# Varying a minibinder against a Hyphomicrobiales cation transporter

The target is a cation transporter from Hyphomicrobiales, or possibly one domain of it.

Target sequence: MPYANNADLPDAVRHNLLEHAQDIYREAFNHAFAAHVGDPRQEEGAHRIAWAAVKRSYMKLGGQWVGKADTRRAFRDTARQLRSR

Starting minibinder: MNYSGLKWTEEDFAEHDRLVDEIFDEYDRRLEELIKKGKDDDEARSKLVKNLVKSYLKMRREHLEELARRQQ

All structures and binding outcomes here come from computer prediction, not from measurement.

## The first helix and the target's arginines

Versus the starting design, the F13L/V20D/V49I variant was predicted to be a far weaker binder, and it had no reliable pose. The binder's Phe13 had rested on the target's Ala79, Arg80 and Arg83, its Val20 on Phe75 and Arg76, and its Val49 on Met59 and Leu61. Placing aspartate against an aromatic ring may have been costly, since a charge resists being stripped of water.

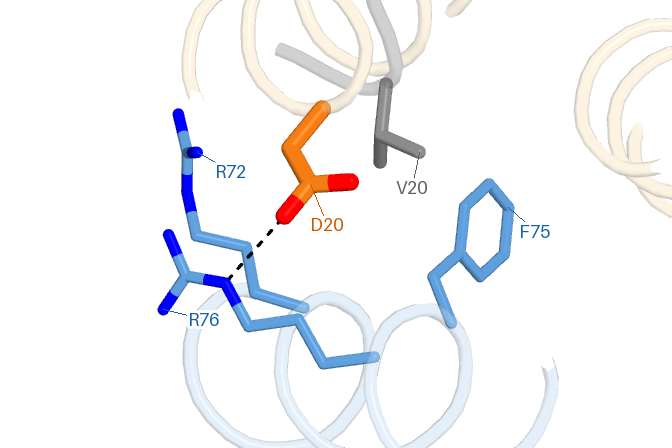
V20D beside the target's Arg72, Phe75 and Arg76, with the old side chain in gray, the new one in orange and target residues in blue. Throughout, dashed lines are the polar contacts of just the one model drawn; only those that persist from model to model count as bonds in the text.

With F13I/F24Y/E32F, the modelled binder appeared to bind much less tightly and could not be placed with confidence. The binder's Phe24 had nestled among the target's Lys68, Thr71, Arg72 and Phe75, where tyrosine would need room for a hydroxyl. Phenylalanine at binder position 32 also removed the charge behind a salt bridge to the target's Arg56.

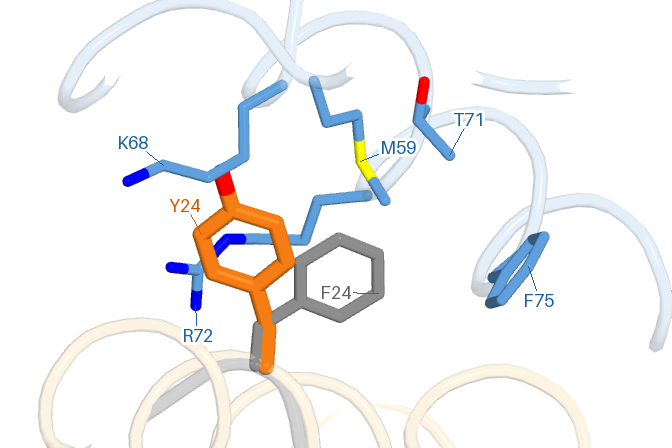
F24Y, laid onto the earlier design's pose, with the target's Met59, Lys68, Thr71, Arg72 and Phe75.

The predicted affinity conferred by F13Y/D17Y/D21A trailed far behind that of the running best, still the starting design. No trustworthy complex emerged. The binder's Asp17 had paired with the target's Arg80, and its Asp21 with Arg72 and Arg76, so losing both acids plausibly left this positive surface short of partners.

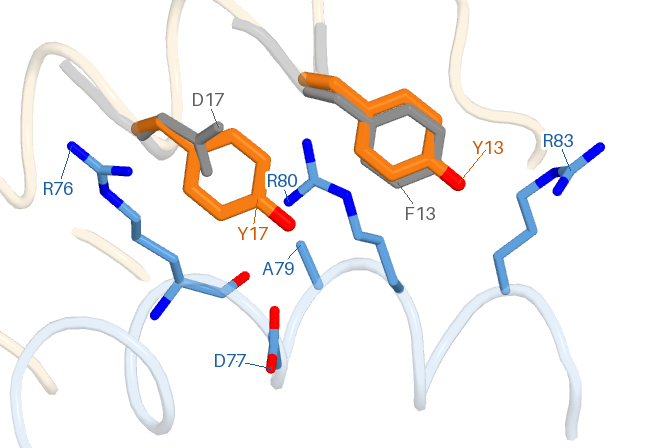
F13Y and D17Y, laid onto the earlier design's pose, with the target's Arg76, Asp77, Ala79, Arg80 and Arg83.

Versus the running best, F13V/D40L/L52M was expected to bind far more weakly, and its position was uncertain. Valine offered less surface than the binder's Phe13, while leucine could not reproduce the salt bridge from the binder's Asp40 to the target's Lys55. The methionine replaced a leucine that had met the target's Met59 and Phe75. Any of these could have contributed.

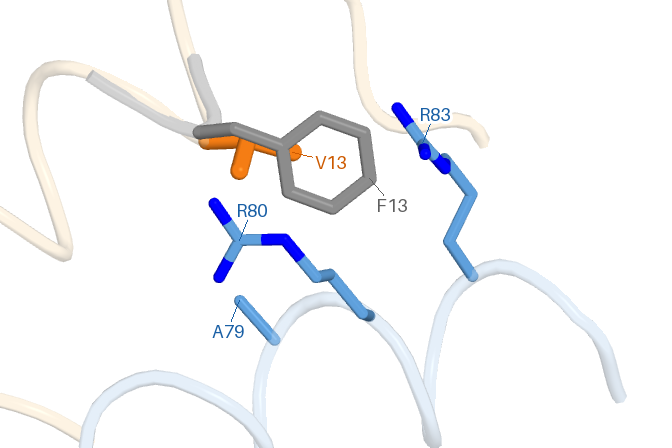
F13V beside the target's Ala79, Arg80 and Arg83.

With D17A/F24M/R60E, the binder appeared to hold on much less tightly in the prediction, which settled on no dependable arrangement. Its Arg60 had only grazed the target's Thr78. The likelier costs were the acid that had faced the target's Arg80 and the rigid ring at binder position 24, now a flexible chain.

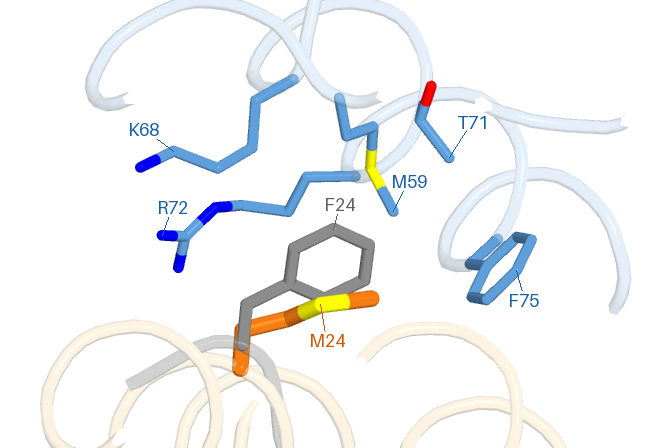
F24M, laid onto the earlier design's pose, with the target's Met59, Lys68, Thr71, Arg72 and Phe75.

The computed affinity conferred by D17E/D40N/Y56F roughly equalled that of the running best, which stayed in place. The binder's Glu17 bridged to the target's Arg76 instead of Arg80, and its Glu10 picked up Arg80. Its Asn40 nearly let go of the target's Lys55. The binder's Phe56 still lay against the target's Phe75 and Thr78 but lost the hydrogen bond to Thr78, while the binder's His16 gained bonds to Thr78 and the Phe75 backbone. Gains and losses may have cancelled.

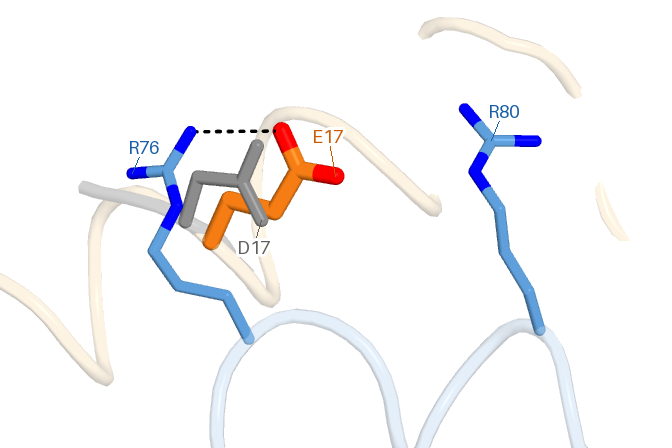
D17E beside the target's Arg76 and Arg80.

## Around the target's Phe75 and Met59

Versus the running best, F13Q/V20A/E32R came out as a far weaker predicted binder, with no clear docking position. It gave up hydrophobic surface at binder positions 13 and 20. It also put a positive charge where Glu32 had paired with the target's Arg56, probably turning attraction into repulsion.

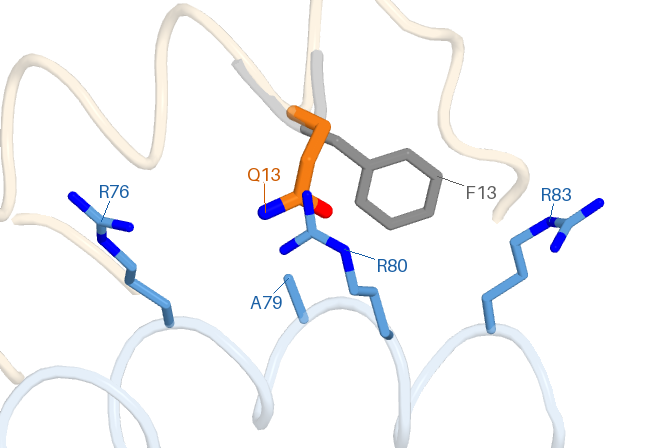
F13Q, laid onto the earlier design's pose, with the target's Arg76, Ala79, Arg80 and Arg83.

With V20A/L52P/L64Y, modelled binding was much less tight, and the pose was unreliable. Alanine offered the target's Phe75 less to lean on, and a bulkier, more polar tyrosine replaced the leucine beside the target's Leu82. Proline, which lacks the backbone hydrogen a helix needs, may also have disrupted the binder's second helix.

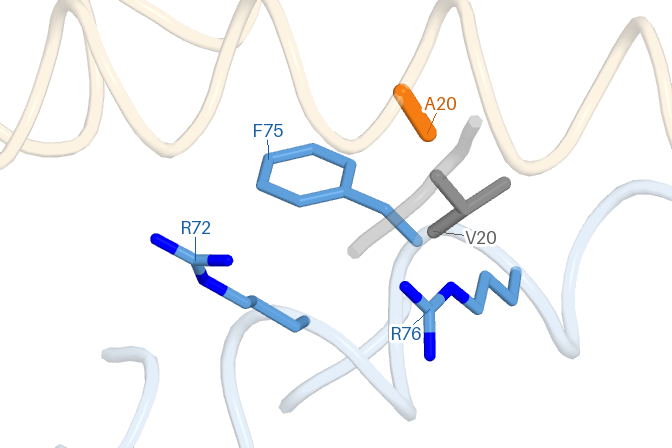
V20A beside the target's Arg72, Phe75 and Arg76.

The predicted affinity conferred by V49G/R60L/R70K exceeded that of the running best, and all three mutations were carried forward. The binder's Leu60 now met the target's Leu82, a hydrophobic pairing in place of arginine's glancing contact with Thr78. Its Gly49 only brushed the target strand that valine had rested on, but its Asp42 gained a salt bridge to Lys60 on that strand, perhaps because the smaller residue let the helix settle differently. The binder's Lys70, like the arginine before it, made no lasting contact. These gains apparently outweighed losses elsewhere, including the bridge from the binder's Asp25 to the target's Arg72.

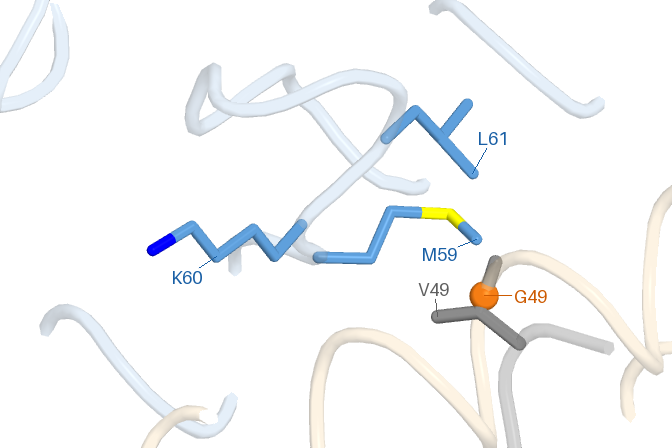
V49G beside the target's Met59, Lys60 and Leu61.

Versus the new running best, F24L/L31W/V53W was predicted to be far weaker, and no convincing complex formed. Leucine removed the binder's well-surrounded ring at position 24. The binder's Leu31 and Val53 had only skimmed the target's Lys55 and Leu61, respectively, but a light contact need not mean there is room for tryptophan.

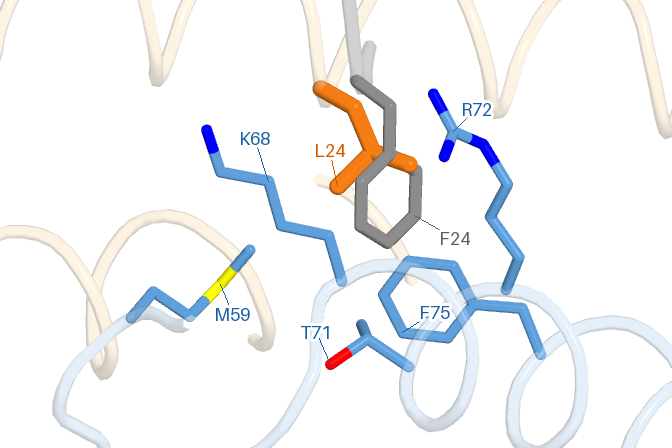
F24L beside the target's Met59, Lys68, Thr71, Arg72 and Phe75.

With F13M/V20N/L52F, the binder was predicted to bind less tightly. Its Met13 kept the ring's partners, but its polar Asn20 scarcely reached the target's Phe75. The binder's Phe52 added the target's Leu61 to its contacts with Met59 and Phe75. Meanwhile, the binder's Leu60 left the target's Leu82, and its Tyr56 lost a hydrogen bond to the Phe75 backbone, suggesting that the extra bulk may have shifted the second helix.

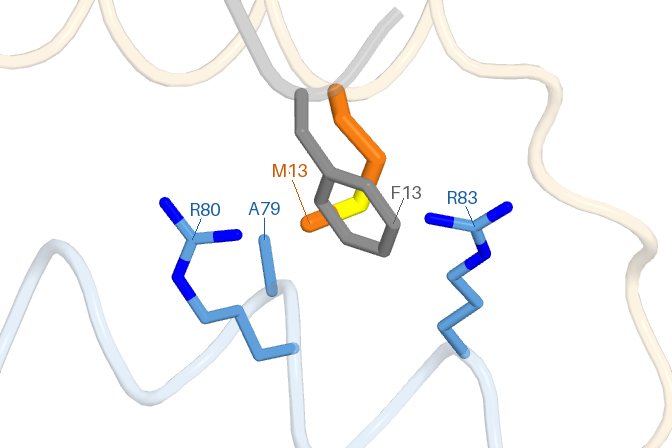
F13M beside the target's Ala79, Arg80 and Arg83.

## Charged pairs and the second helix

The expected affinity conferred by D17F/D21K/L60A fell far short of the running best, and the binder's placement was unresolved. The acids facing the target's Arg72, Arg76 and Arg80 were gone, and a lysine there probably added repulsion. Alanine at binder position 60 was also likely too short to reach the target's Leu82.

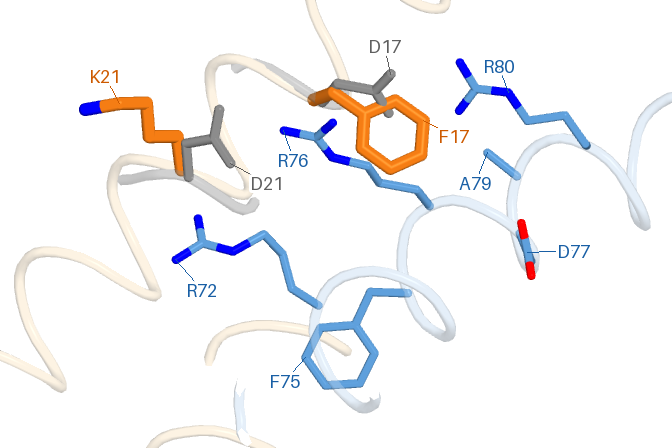
D17F and D21K, laid onto the earlier design's pose, with the target's Arg72, Phe75, Arg76, Asp77, Ala79 and Arg80.

Versus the running best, F13Q/E32K/L60S was probably the weaker binder, by the prediction. The binder's Gln13 hydrogen-bonded to the backbone of the target's Arg76 and stayed against Arg80, but gave up Ala79 and Arg83. Its Lys32 and Ser60 made no sustained contact, forfeiting the target's Arg56 and Leu82, and its Asp17 lost the bridge to the target's Arg80. The few contacts gained apparently could not compensate.

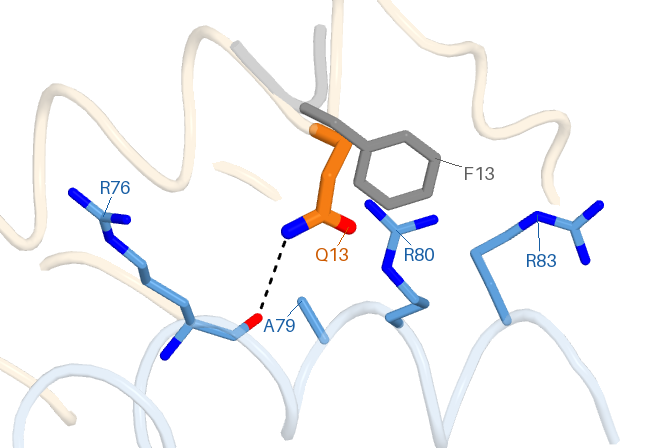
F13Q beside the target's Arg76, Ala79, Arg80 and Arg83.

With D21E/R45A/L52A, the modelled binder appeared to bind far more tightly, and this became the running best. The binder's Glu21 kept the salt bridges to the target's Arg72 and Arg76, and its longer chain also lay along Arg72. The binder's Ala45 stayed against the target's Trp65, giving up arginine's hydrogen bonds to the backbone of Lys55 and Tyr58 but removing a positive charge beside Lys55. Its Ala52 had little contact with the target's Met59 and Phe75.

Elsewhere, the binder's Phe24 reached the target's Met59, and its Leu31 settled onto Lys55 and Arg56. Trimming the second helix may have let the first sit closer, although no mutation could be credited alone.

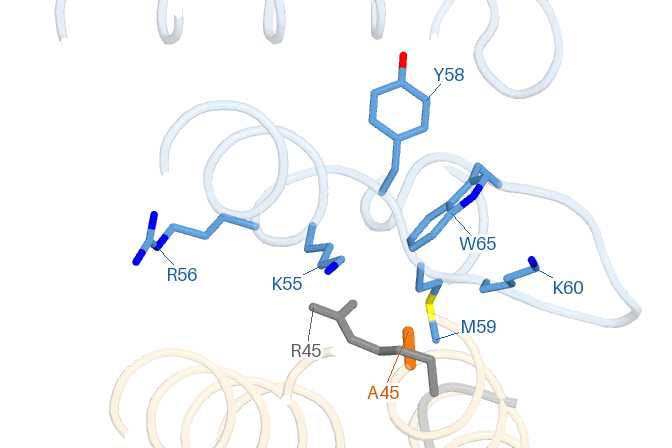
R45A beside the target's Lys55, Arg56, Tyr58, Met59, Lys60 and Trp65.

## Along the first helix and into the loop

The predicted affinity conferred by F13Q/D17E/I35D lagged far behind that of the running best. The binder's Gln13 again traded the target's Ala79 and Arg83 for a backbone hydrogen bond, while its Glu17 preserved the bridge to Arg80. Its Asp35 lost isoleucine's contact with the target's Ala52, and its Glu21 and Leu31 slipped off the target's Arg76 and Arg56, respectively. Losing hydrophobic support near both ends may have loosened the whole helix.

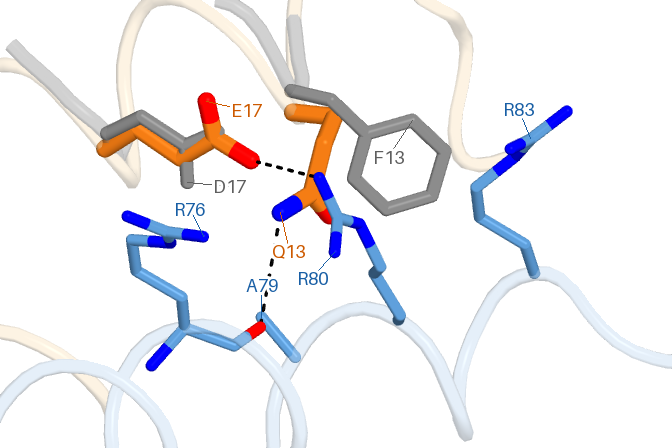
F13Q and D17E beside the target's Arg76, Ala79, Arg80 and Arg83.

Versus the running best, H16R/E32L/D40L was computed to be a far weaker binder and lacked a credible pose. The binder's His16 had sat against the target's Ala79, and arginine brought positive charge to an already basic helix. The leucines removed the acids that had paired with the target's Arg56 and Lys55, so all three mutations plausibly worsened the charge match.

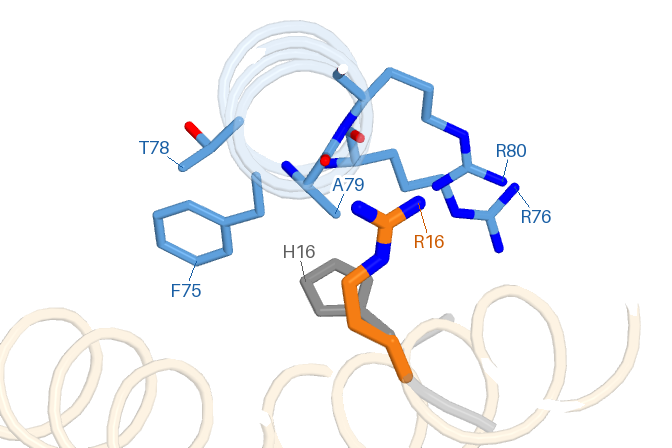
H16R, laid onto the earlier design's pose, with the target's Phe75, Arg76, Thr78, Ala79 and Arg80.

With F24Y/D42P/L60I, predicted binding was much less tight. The binder's Tyr24 hydrogen-bonded to the target's Thr71 and the backbone of Lys68 and Arg72, but lost the ring's contact with Phe75. Its Pro42 gave up the salt bridge to the target's Lys60, and its Ile60 left the target's Leu82, merely grazing Ala79. The new hydrogen bonds seemingly did not repay those losses.

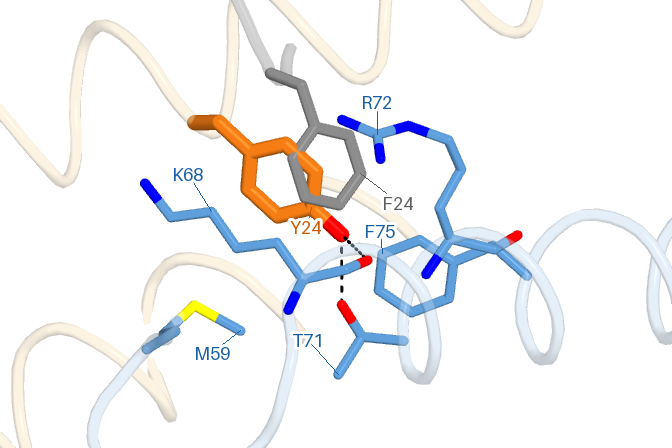
F24Y beside the target's Met59, Lys68, Thr71, Arg72 and Phe75.

## The interface as a whole

The best design overall combined V49G/R60L/R70K with D21E/R45A/L52A. It had a confidently modelled interface and was predicted to bind far more strongly than the start.

Final minibinder: MNYSGLKWTEEDFAEHDRLVEEIFDEYDRRLEELIKKGKDDDEAASKLGKNAVKSYLKMLREHLEELARKQQ

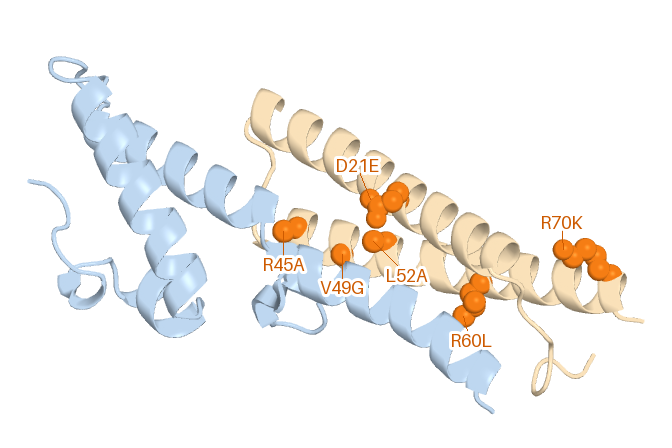
The whole final complex, with the target in pale blue, the binder in pale orange and side chains that differ from the start as orange spheres.

Every variant combined mutations, so the preferences at single positions are inferences. The predictions favor a binder that answers this target's positive charges with acids: Asp17 for the target's Arg80, Glu21 for Arg72 and Arg76, Asp28 for Lys68, Glu32 for Arg56, Asp40 for Lys55 and Asp42 for Lys60.

Among those acids, they favor hydrophobic anchors. The binder's Phe13 covered the target's Ala79, Arg80 and Arg83, while its Phe24 lay among Met59, Lys68, Thr71, Arg72 and Phe75, and every variant replacing either ring fared worse. The binder's Val20 and Tyr56 met the target's Phe75, its Leu31 met Lys55 and Arg56, its Ile35 met Ala52, and its Leu60 and Leu64 met Leu82. At binder positions 45, 49 and 52, facing the target's strands, the predictions favor small residues such as alanine and glycine.

They disfavor positive charge opposite the target's arginines, polar replacements for the hydrophobic anchors, added bulk on the second helix's contact face, and proline in that helix.